Client: The target is a bacterial acylphosphatase: MTIQNHRLHAFVSGKVQGVFYRASTEEQAKRIGLNGWVRNLTDGRVELVAVGDEDKLKQLLDWCYKGPENASVKDIHAVWDNTSEIYDDFKQRETC
The starting binder is a nanobody: EVQLVESGGGLVQPGGSLRLSCAASGFTSSDYAMAWFRQAPGKEREFVAESITPRVLVYGASVVGRFTMSRDDSKNTVYLQMNSLRAEDTAVYYCAAGKRSAGGYTFAYWGQGTLVTVSS

Folding the sequences together gives this model.
């Protein structure tokens, strides 16, 4: 049996840059126990990948919809997948 | 009482399109996550798409870019637009609903399913 983690790949739109969204997402993912990354996109969205247990990924997605206090999330579009990708931390990445 | 009724299934050729509908009754749709699942013969039920809210959409990797889920809460209806259909999309498609909750939720309500057959 191959061990598989679940993977959430999400794009968050709204007032989500310049409001500590990336830093808050990193903090939340670490607290929940998820690995992956988060970054700003030049089109104004935030992009993230999180890998871990299904329940933990749903918990992170629920938080992402609310976001930090100064954020205003309009939409989230996400892809749910299985993966053999391995991350050993959760980090912010460069704007792309 | 909550009821979910799917429609729109049928026979379609590869590369074709279908739109599925799921009419819901007996609940306030804004309190519910709505989802599509499918089950091919001899296989486990597979997640297709979920509308947690009208603006929070999640897709399975096998359908992203080809399928689009939407909902019209004024009609208590969810839709699944299926484009670029492949033989592997052949399945019974089920609509499901679960009341959102801070502690998580399961899909407690299911429709009867509608058959989609993709065959040349």
């Amino acid at each position: 049996m191959t061990i598989q983690n679940h993977r959430l790949h999400a794009f968050v739109s709204g007032k989500v840059q310049g409001v500590f969204y990336r830093a808050s997402t990193e903090e939340q993912a670490k607290r929940i126990g998820l690995n992956g990354w988060v970054r700003n996109l030049t089109d104004g969205r935030v992009e993230l990948v999180a890998v871990g247990d299904e329940d933990k990924l749903k918990q992170l997605l629920d938080w992402c919809y609310k976001g930090p206090e100064n954020a205003s999330v309009k939409d989230i579009h996400a892809v749910w997948d299985n993966t053999s990708e391995i991350y050993d931390d959760f980090k912010q990445r460069e704007t792309c | 009482e909550v009821q979910l009724v799917e429609s729109g299934g049928g026979l379609v050729q590869p590369g074709g399109s279908l739109r599925l509908s799921c009419a819901a009754s007996g609940f306030t749709s804004s309190d519910y996550a709505m989802a599509w699942f499918r089950q091919a013969p001899g296989k486990e039920r597979e997640f297709v798409a979920e509308s947690i809210t009208p603006r929070v959409l999640v897709y399975g990797a096998s359908v992203v870019g080809r399928f689009t889920m939407s909902r019209d809460d004024s009609k208590n209806t969810v839709y699944l637009q299926m484009n670029s259909l492949r033989a592997e999309d052949t399945a019974v498609y089920y609509c499901a609903a679960g009341k959102r909750s801070a502690g998580g939720y399961t899909f407690a309500y299911w429709g009867q399913g509608t058959l989609v057959t993709v065959s040349s």
Where do they meet?

Consultant: Along a target strand, K74 to D81, and the helical stretch beside it, E54 to Y65. The nanobody's CDR2 pairs with that strand, backbone to backbone, at target I76, A78 and W80, and framework A61 extends the pairing. Binder I52 and T53 rest against target L61 and Y65, respectively. Numbering is sequential along each chain, not by an antibody scheme. Every structure and binding outcome here is computed, not measured.

Client: What does R55K do, in CDR2?

Consultant: Predicted binding is much weaker. Binder R55 lies against target D75, forms a salt bridge with it and bonds to the I76 backbone. With lysine, no reliable pose emerges. The charge is retained, so arginine's reach or shape may matter in this starting design, but the contacts cannot settle that.

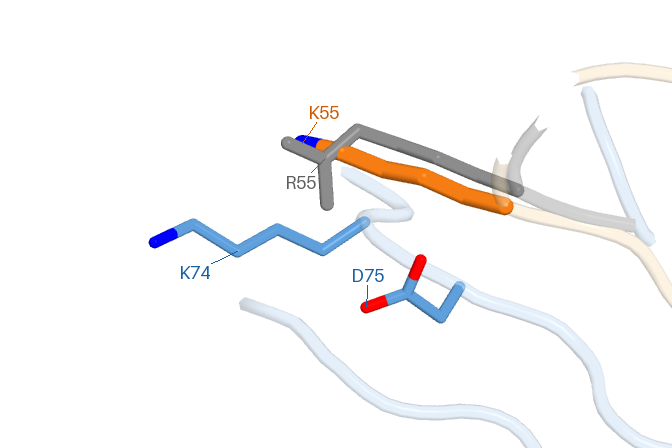
R55K overlaid on the earlier pose near target K74 and D75, with the old side chain gray, the new orange and target residues blue. In every panel, a dashed line is a polar contact in that particular model; a bond that most other predictions lack is treated as absent in the text.

Client: And V56F+L57Y, also in CDR2?

Consultant: The modelled interface deteriorates sharply. Binder V56 nestles against target Y65 and I76, while L57 pairs with the backbone of target I76 and A78. The variant has no dependable placement. Aromatic rings may crowd this stretch, though either substitution could be responsible.

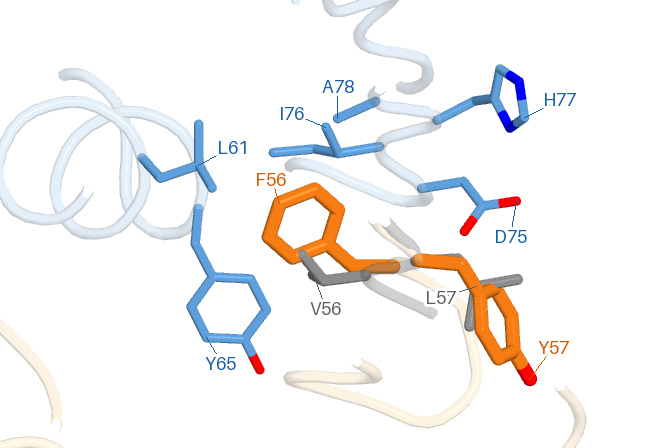
V56F+L57Y among target L61, Y65, I76 and H77.

Client: What about G104R, in CDR3?

Consultant: It outperforms the starting design in silico and becomes the running best. Neither glycine nor arginine holds a steady contact with the target here, so the contacts leave the gain unexplained.

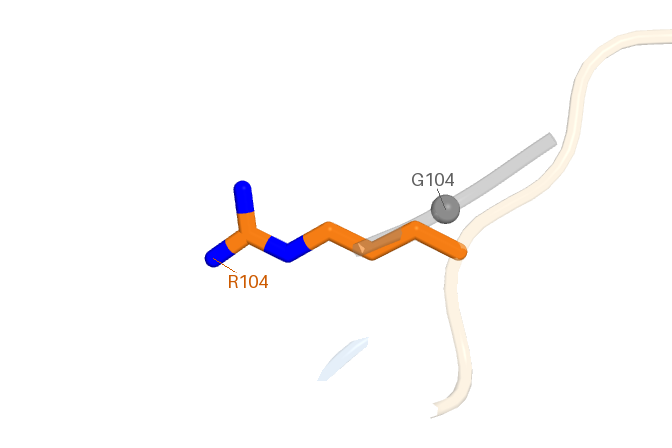
G104R, with no target residue near enough to draw.

Client: How does R55N+V58I+K99P compare?

Consultant: Predicted affinity is about the same, so it is not kept. In CDR2, N55 still touches target D75 and bonds to the I76 backbone, but gives up the salt bridge and the contact with K74. Binder position 58 keeps target A78 and trades W80 for L61. Position 99, in CDR3, has no steady contact either way. The salt bridge seems dispensable in this combination.

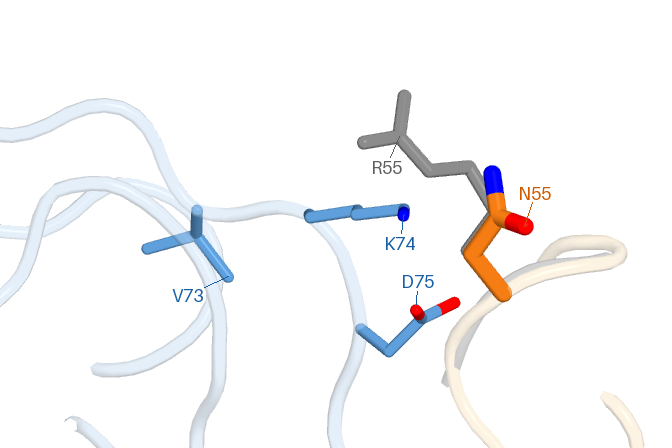
R55N beside target V73, K74 and D75.

Client: What happens with V58F+Y59G?

Consultant: Predicted affinity is far lower, and the pose becomes uncertain. In CDR2, V58 sits against target A78 and W80, and Y59 pairs with their backbone. Phenylalanine may be too bulky and glycine may loosen the strand, but this trial cannot separate the two.

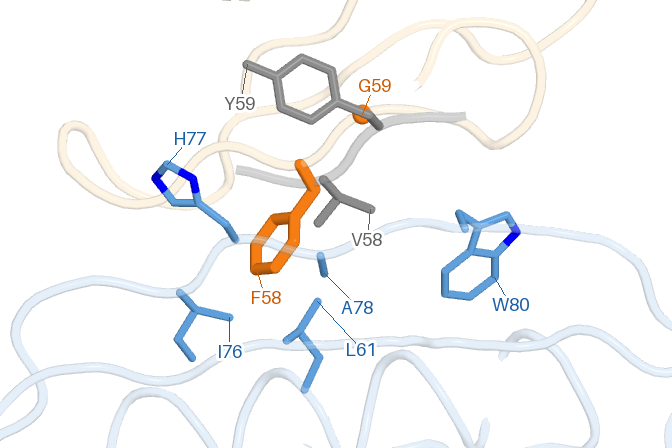
V58F+Y59G overlaid on the earlier pose near target L61, A78 and W80.

Client: And L57T on its own?

Consultant: It underperforms the running best in silico. This CDR2 position keeps its backbone bonds to target I76 and A78, but the shorter threonine loses leucine's contact with target H77. Binder R55 also loses its salt bridge to target D75. Reduced packing may contribute in this setting.

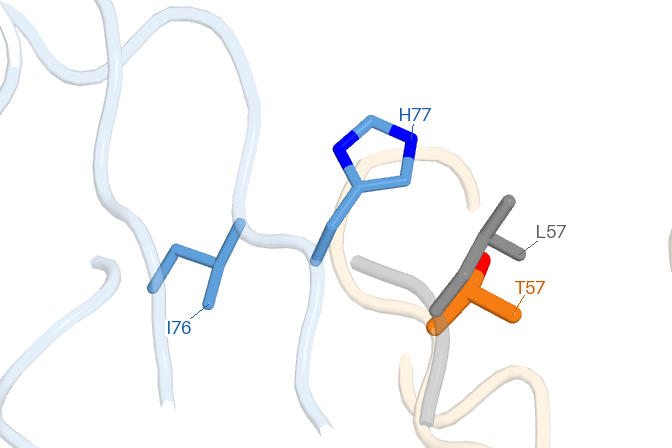
L57T next to target I76 and H77.

Client: What of R55M+V56S+Y59D?

Consultant: The modelled interface deteriorates greatly, leaving no trustworthy pose. These CDR2 substitutions remove the charge facing target D75, shrink the nonpolar group against target Y65 and I76, and put an acid where the binder pairs with target A78 and W80. Any of them could contribute.

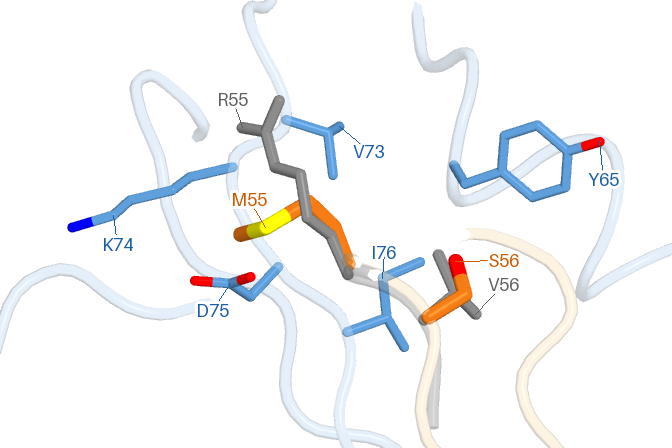
R55M and V56S overlaid on the earlier pose near target Y65, D75 and I76.

Client: How does L57Q+R100F fare?

Consultant: Predicted binding is far weaker. Binder L57 pairs with the target strand and leans on its H77, whereas R100, in CDR3, only grazes target Y65. Position 57 is the more involved, making glutamine a suspect, but without a credible pose or a single substitution to compare, the cause stays open.

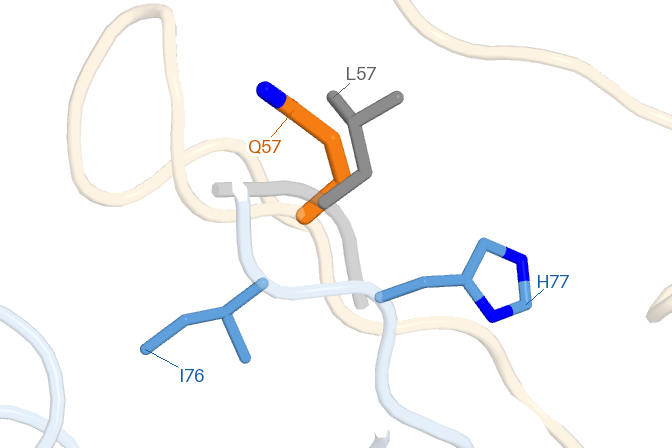
L57Q beside target I76 and H77.

Client: And A102S, in CDR3?

Consultant: Predicted affinity is essentially unchanged, and the running best stays. Neither side chain steadily engages the target. The salt bridge from binder R55 to target D75 disappears, again with no evident cost.

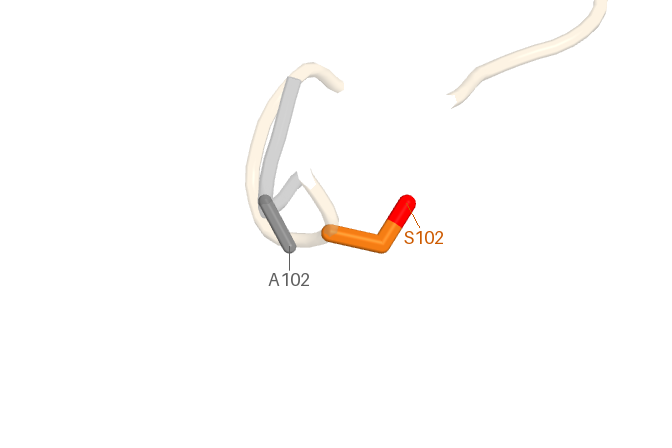
A102S, with no target residue within drawing range.

Client: What does L57T+Y59I give?

Consultant: The modelled interface improves, and both substitutions join G104R in the running best. The backbone pairing holds, T57 hydrogen-bonds to target H77, and I59 adds packing against target V79. Elsewhere in CDR2, E50 gains a salt bridge to target K58, R55 reaches target Y65, and V56 reaches target L61. Since L57T alone underperforms in silico, Y59I makes the difference when threonine is present. Isoleucine's branched, nonpolar side chain plausibly suits both a strand and a neighboring valine.

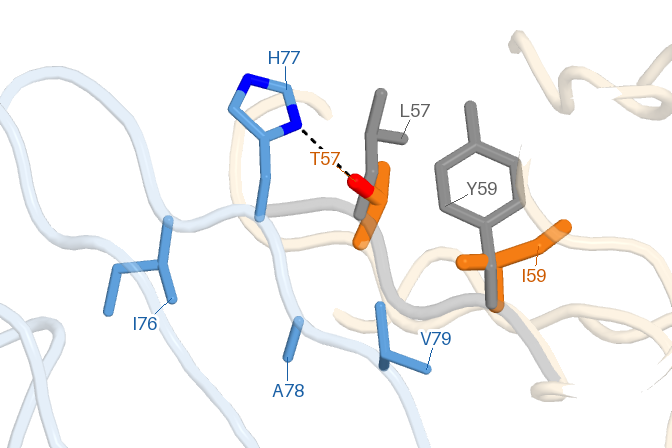
L57T+Y59I along target I76, H77, A78 and V79.

Client: What about S29I+R55K+I59H?

Consultant: Predicted affinity is lower. Position 29, in CDR1, has no steady target contact before or after, and K55 keeps arginine's contacts with target Y65, D75 and I76. H59 preserves the backbone pairing but no longer packs against target V79, which may be the cost. Binder T57 also loses its bond to target H77, and Y105 its contact with target K58.

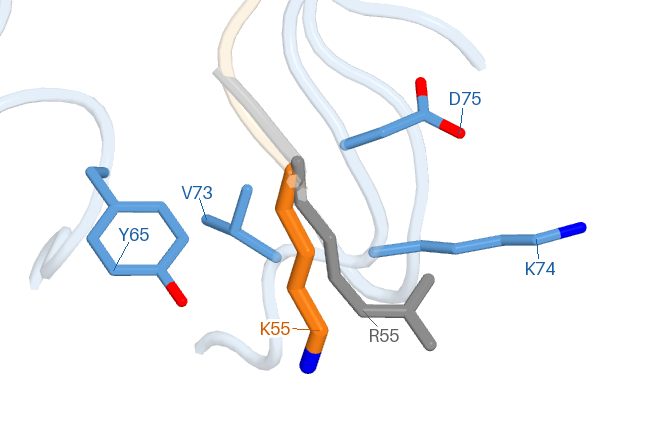
R55K near target Y65, K74 and D75.

Client: And E50W+V56F, in CDR2?

Consultant: This variant underperforms badly in silico and finds no convincing pose. Tryptophan removes the acid that pairs with target K58, while phenylalanine needs more room than valine among target L61, Y65 and I76. Both variants carrying V56F lose their pose, which suggests crowding, although neither isolates it.

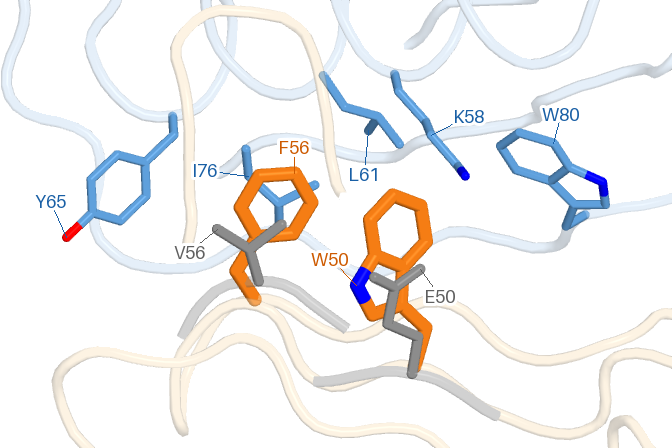
E50W+V56F among target K58, L61, Y65, I76 and W80.

Client: What does V56D do alone?

Consultant: Predicted binding is drastically weaker, with no reliable placement. Binder V56 fits against a largely nonpolar patch of target L61, Y65 and I76. Aspartate would probably have to shed water there without a positive partner to compensate.

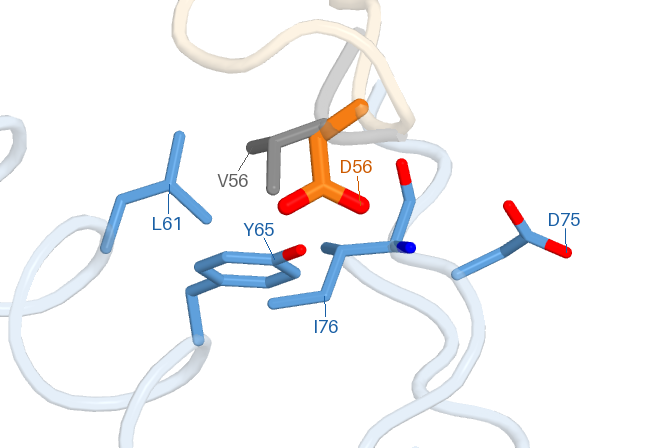
V56D overlaid on the earlier pose near target L61, Y65 and I76.

Client: How about R55K+I59H+S101A?

Consultant: The modelled interface deteriorates. K55 retains arginine's contacts, and position 101, in CDR3, has no steady ones either way. H59 again loses target V79. The links from binder E50 to target K58 and from binder T57 to target H77 also go. The repeat casts suspicion on histidine, though R55K accompanies it both times.

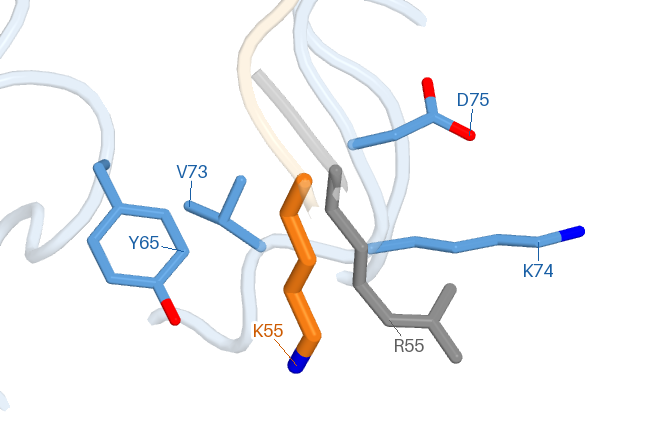
R55K beside target Y65, V73, K74 and D75.

Client: And S29I+R55K+G98A?

Consultant: Predicted binding is stronger, and all three enter the running best. K55 adds target K74 to the existing contacts. Neither position 29 nor position 98, in CDR3, steadily touches the target, yet CDR3 engages more: A102 bonds to the backbone of target Q59, while R104 rests on target E54 and makes a backbone hydrogen bond with target D55. Binder T57 loses its bond to target H77, so that bond seems optional. Alanine may steady the loop, but no substitution is isolated. Evidently lysine is acceptable at binder position 55 in this setting, unlike in the starting design.

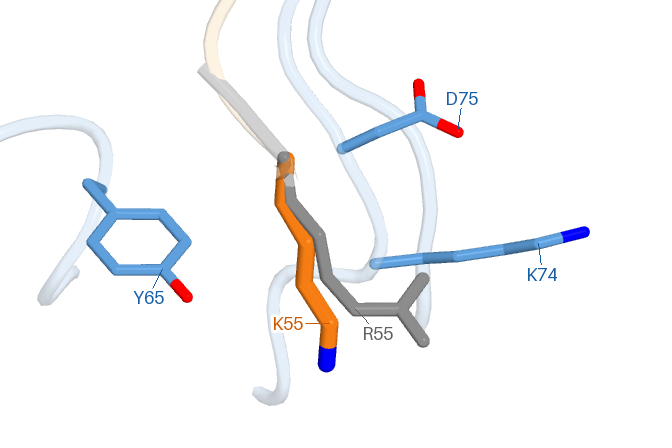
R55K against target Y65, K74 and D75.

Client: What does V56N do?

Consultant: Predicted affinity is much lower, and no dependable pose remains. Asparagine is uncharged and near valine's size, so its polarity is the likely mismatch with target L61, Y65 and I76. Together with V56D, this suggests the patch needs a nonpolar partner.

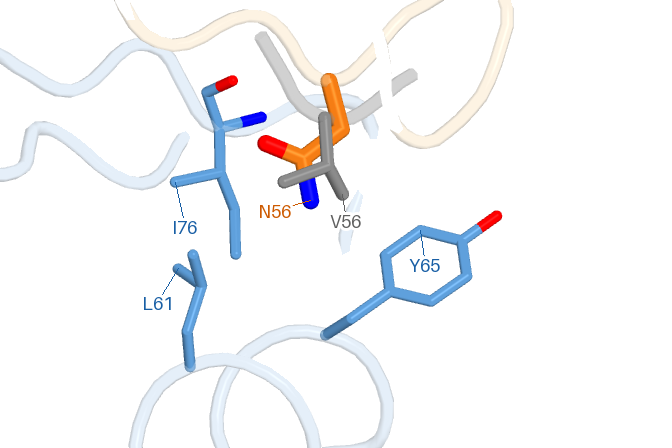
V56N overlaid on the earlier pose near target L61, Y65 and I76.

Client: What about the reversal, K55R?

Consultant: The modelled interface is about as good as before, and lysine stays. Arginine keeps target K74, D75 and the I76 backbone bond, losing only Y65. So the preceding gain probably owes little to lysine itself.

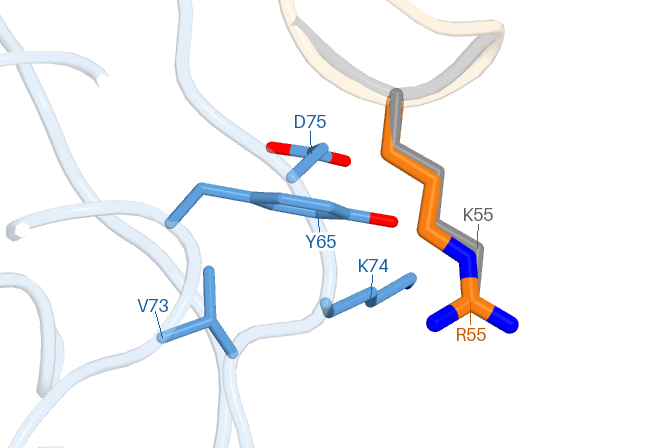
K55R near target Y65, K74 and D75.

Client: And K55N+Y105E?

Consultant: It performs on a par with the running best in silico and is not kept. N55 retains the backbone bond to target I76 and hydrogen-bonds to target Y65, D75 and the K74 backbone. In CDR3, E105 replaces tyrosine's hydrogen bond to target K58 with a salt bridge, but sits near the like-charged target E54. Binder R100 bonds to the backbone of target K58 while approaching its positive charge, and T57 regains its bond to target H77. Meanwhile, binder A102 loses its bond to target Q59, and R104 its packing on target E54 and bond to D55. The gains and losses may simply cancel.

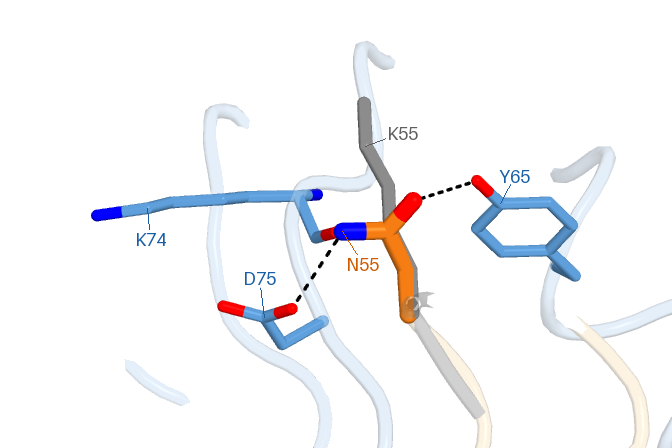
K55N beside target Y65, K74 and D75.

Client: How does I59Y+G103S+R104G come out?

Consultant: Predicted binding is far weaker, with no credible pose. The variant gives up the isoleucine against target V79 and the arginine that lies along target E54 and D55, salt-bridging E54. It also adds a side chain at binder G103, which skims target D55, K58 and Q59. Two earlier favorable substitutions are undone at once, so the loss cannot be assigned to one position.

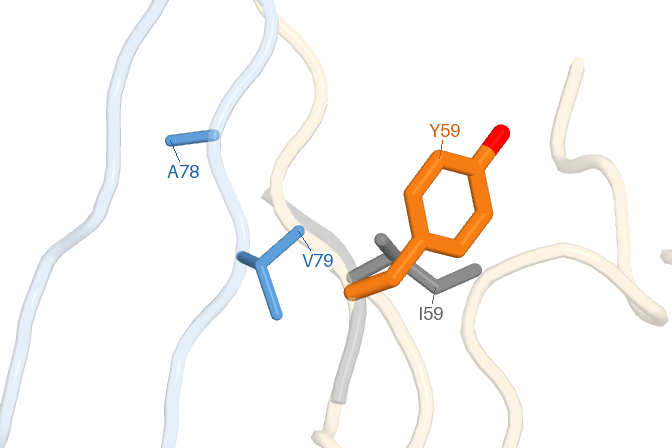
I59Y overlaid on the earlier pose near target A78 and V79.

Client: Which design is best overall?

Consultant: The one carrying S29I+R55K+L57T+Y59I+G98A+G104R. Its predicted binding is much stronger than the starting design's, and its interface is modelled with confidence.
Its sequence is: EVQLVESGGGLVQPGGSLRLSCAASGFTISDYAMAWFRQAPGKEREFVAESITPKVTVIGASVVGRFTMSRDDSKNTVYLQMNSLRAEDTAVYYCAAAKRSAGRYTFAYWGQGTLVTVSS

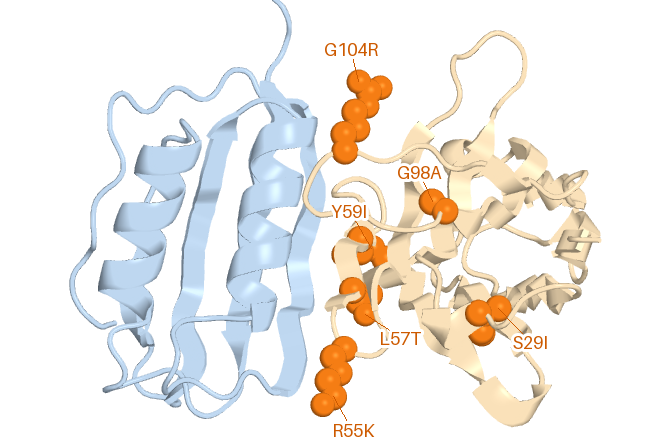
The final complex, with the target pale blue, the binder pale orange and side chains that differ from the start as orange spheres.

Client: So what does this target want from a binder?

Consultant: The predictions favor a strand, binder positions 55 to 59 with help from A61, paired with the backbone of target I76, A78 and W80. Along it, they favor a compact nonpolar residue at 56, valine, against target L61, Y65 and I76. Position 58 suits valine against target A78 and W80, with isoleucine apparently tolerated. Position 59 suits isoleucine against target V79, and threonine at 57 is favored in its company. Position 55 accepts lysine, arginine or asparagine depending on context, without needing a salt bridge to target D75.

On the helical side, the best model places complementary charges, binder E50 opposite target K58 and binder R104 opposite target E54, with binder Y105 also bonding to target K58. Binder F47 and V64 add framework packing on target W80 and V79, respectively.

The predictions argue most clearly against aspartate or asparagine at binder position 56. Less certainly, because those substitutions come in groups, they disfavor aromatic bulk at 56 to 58 and glycine, aspartate or histidine at 59.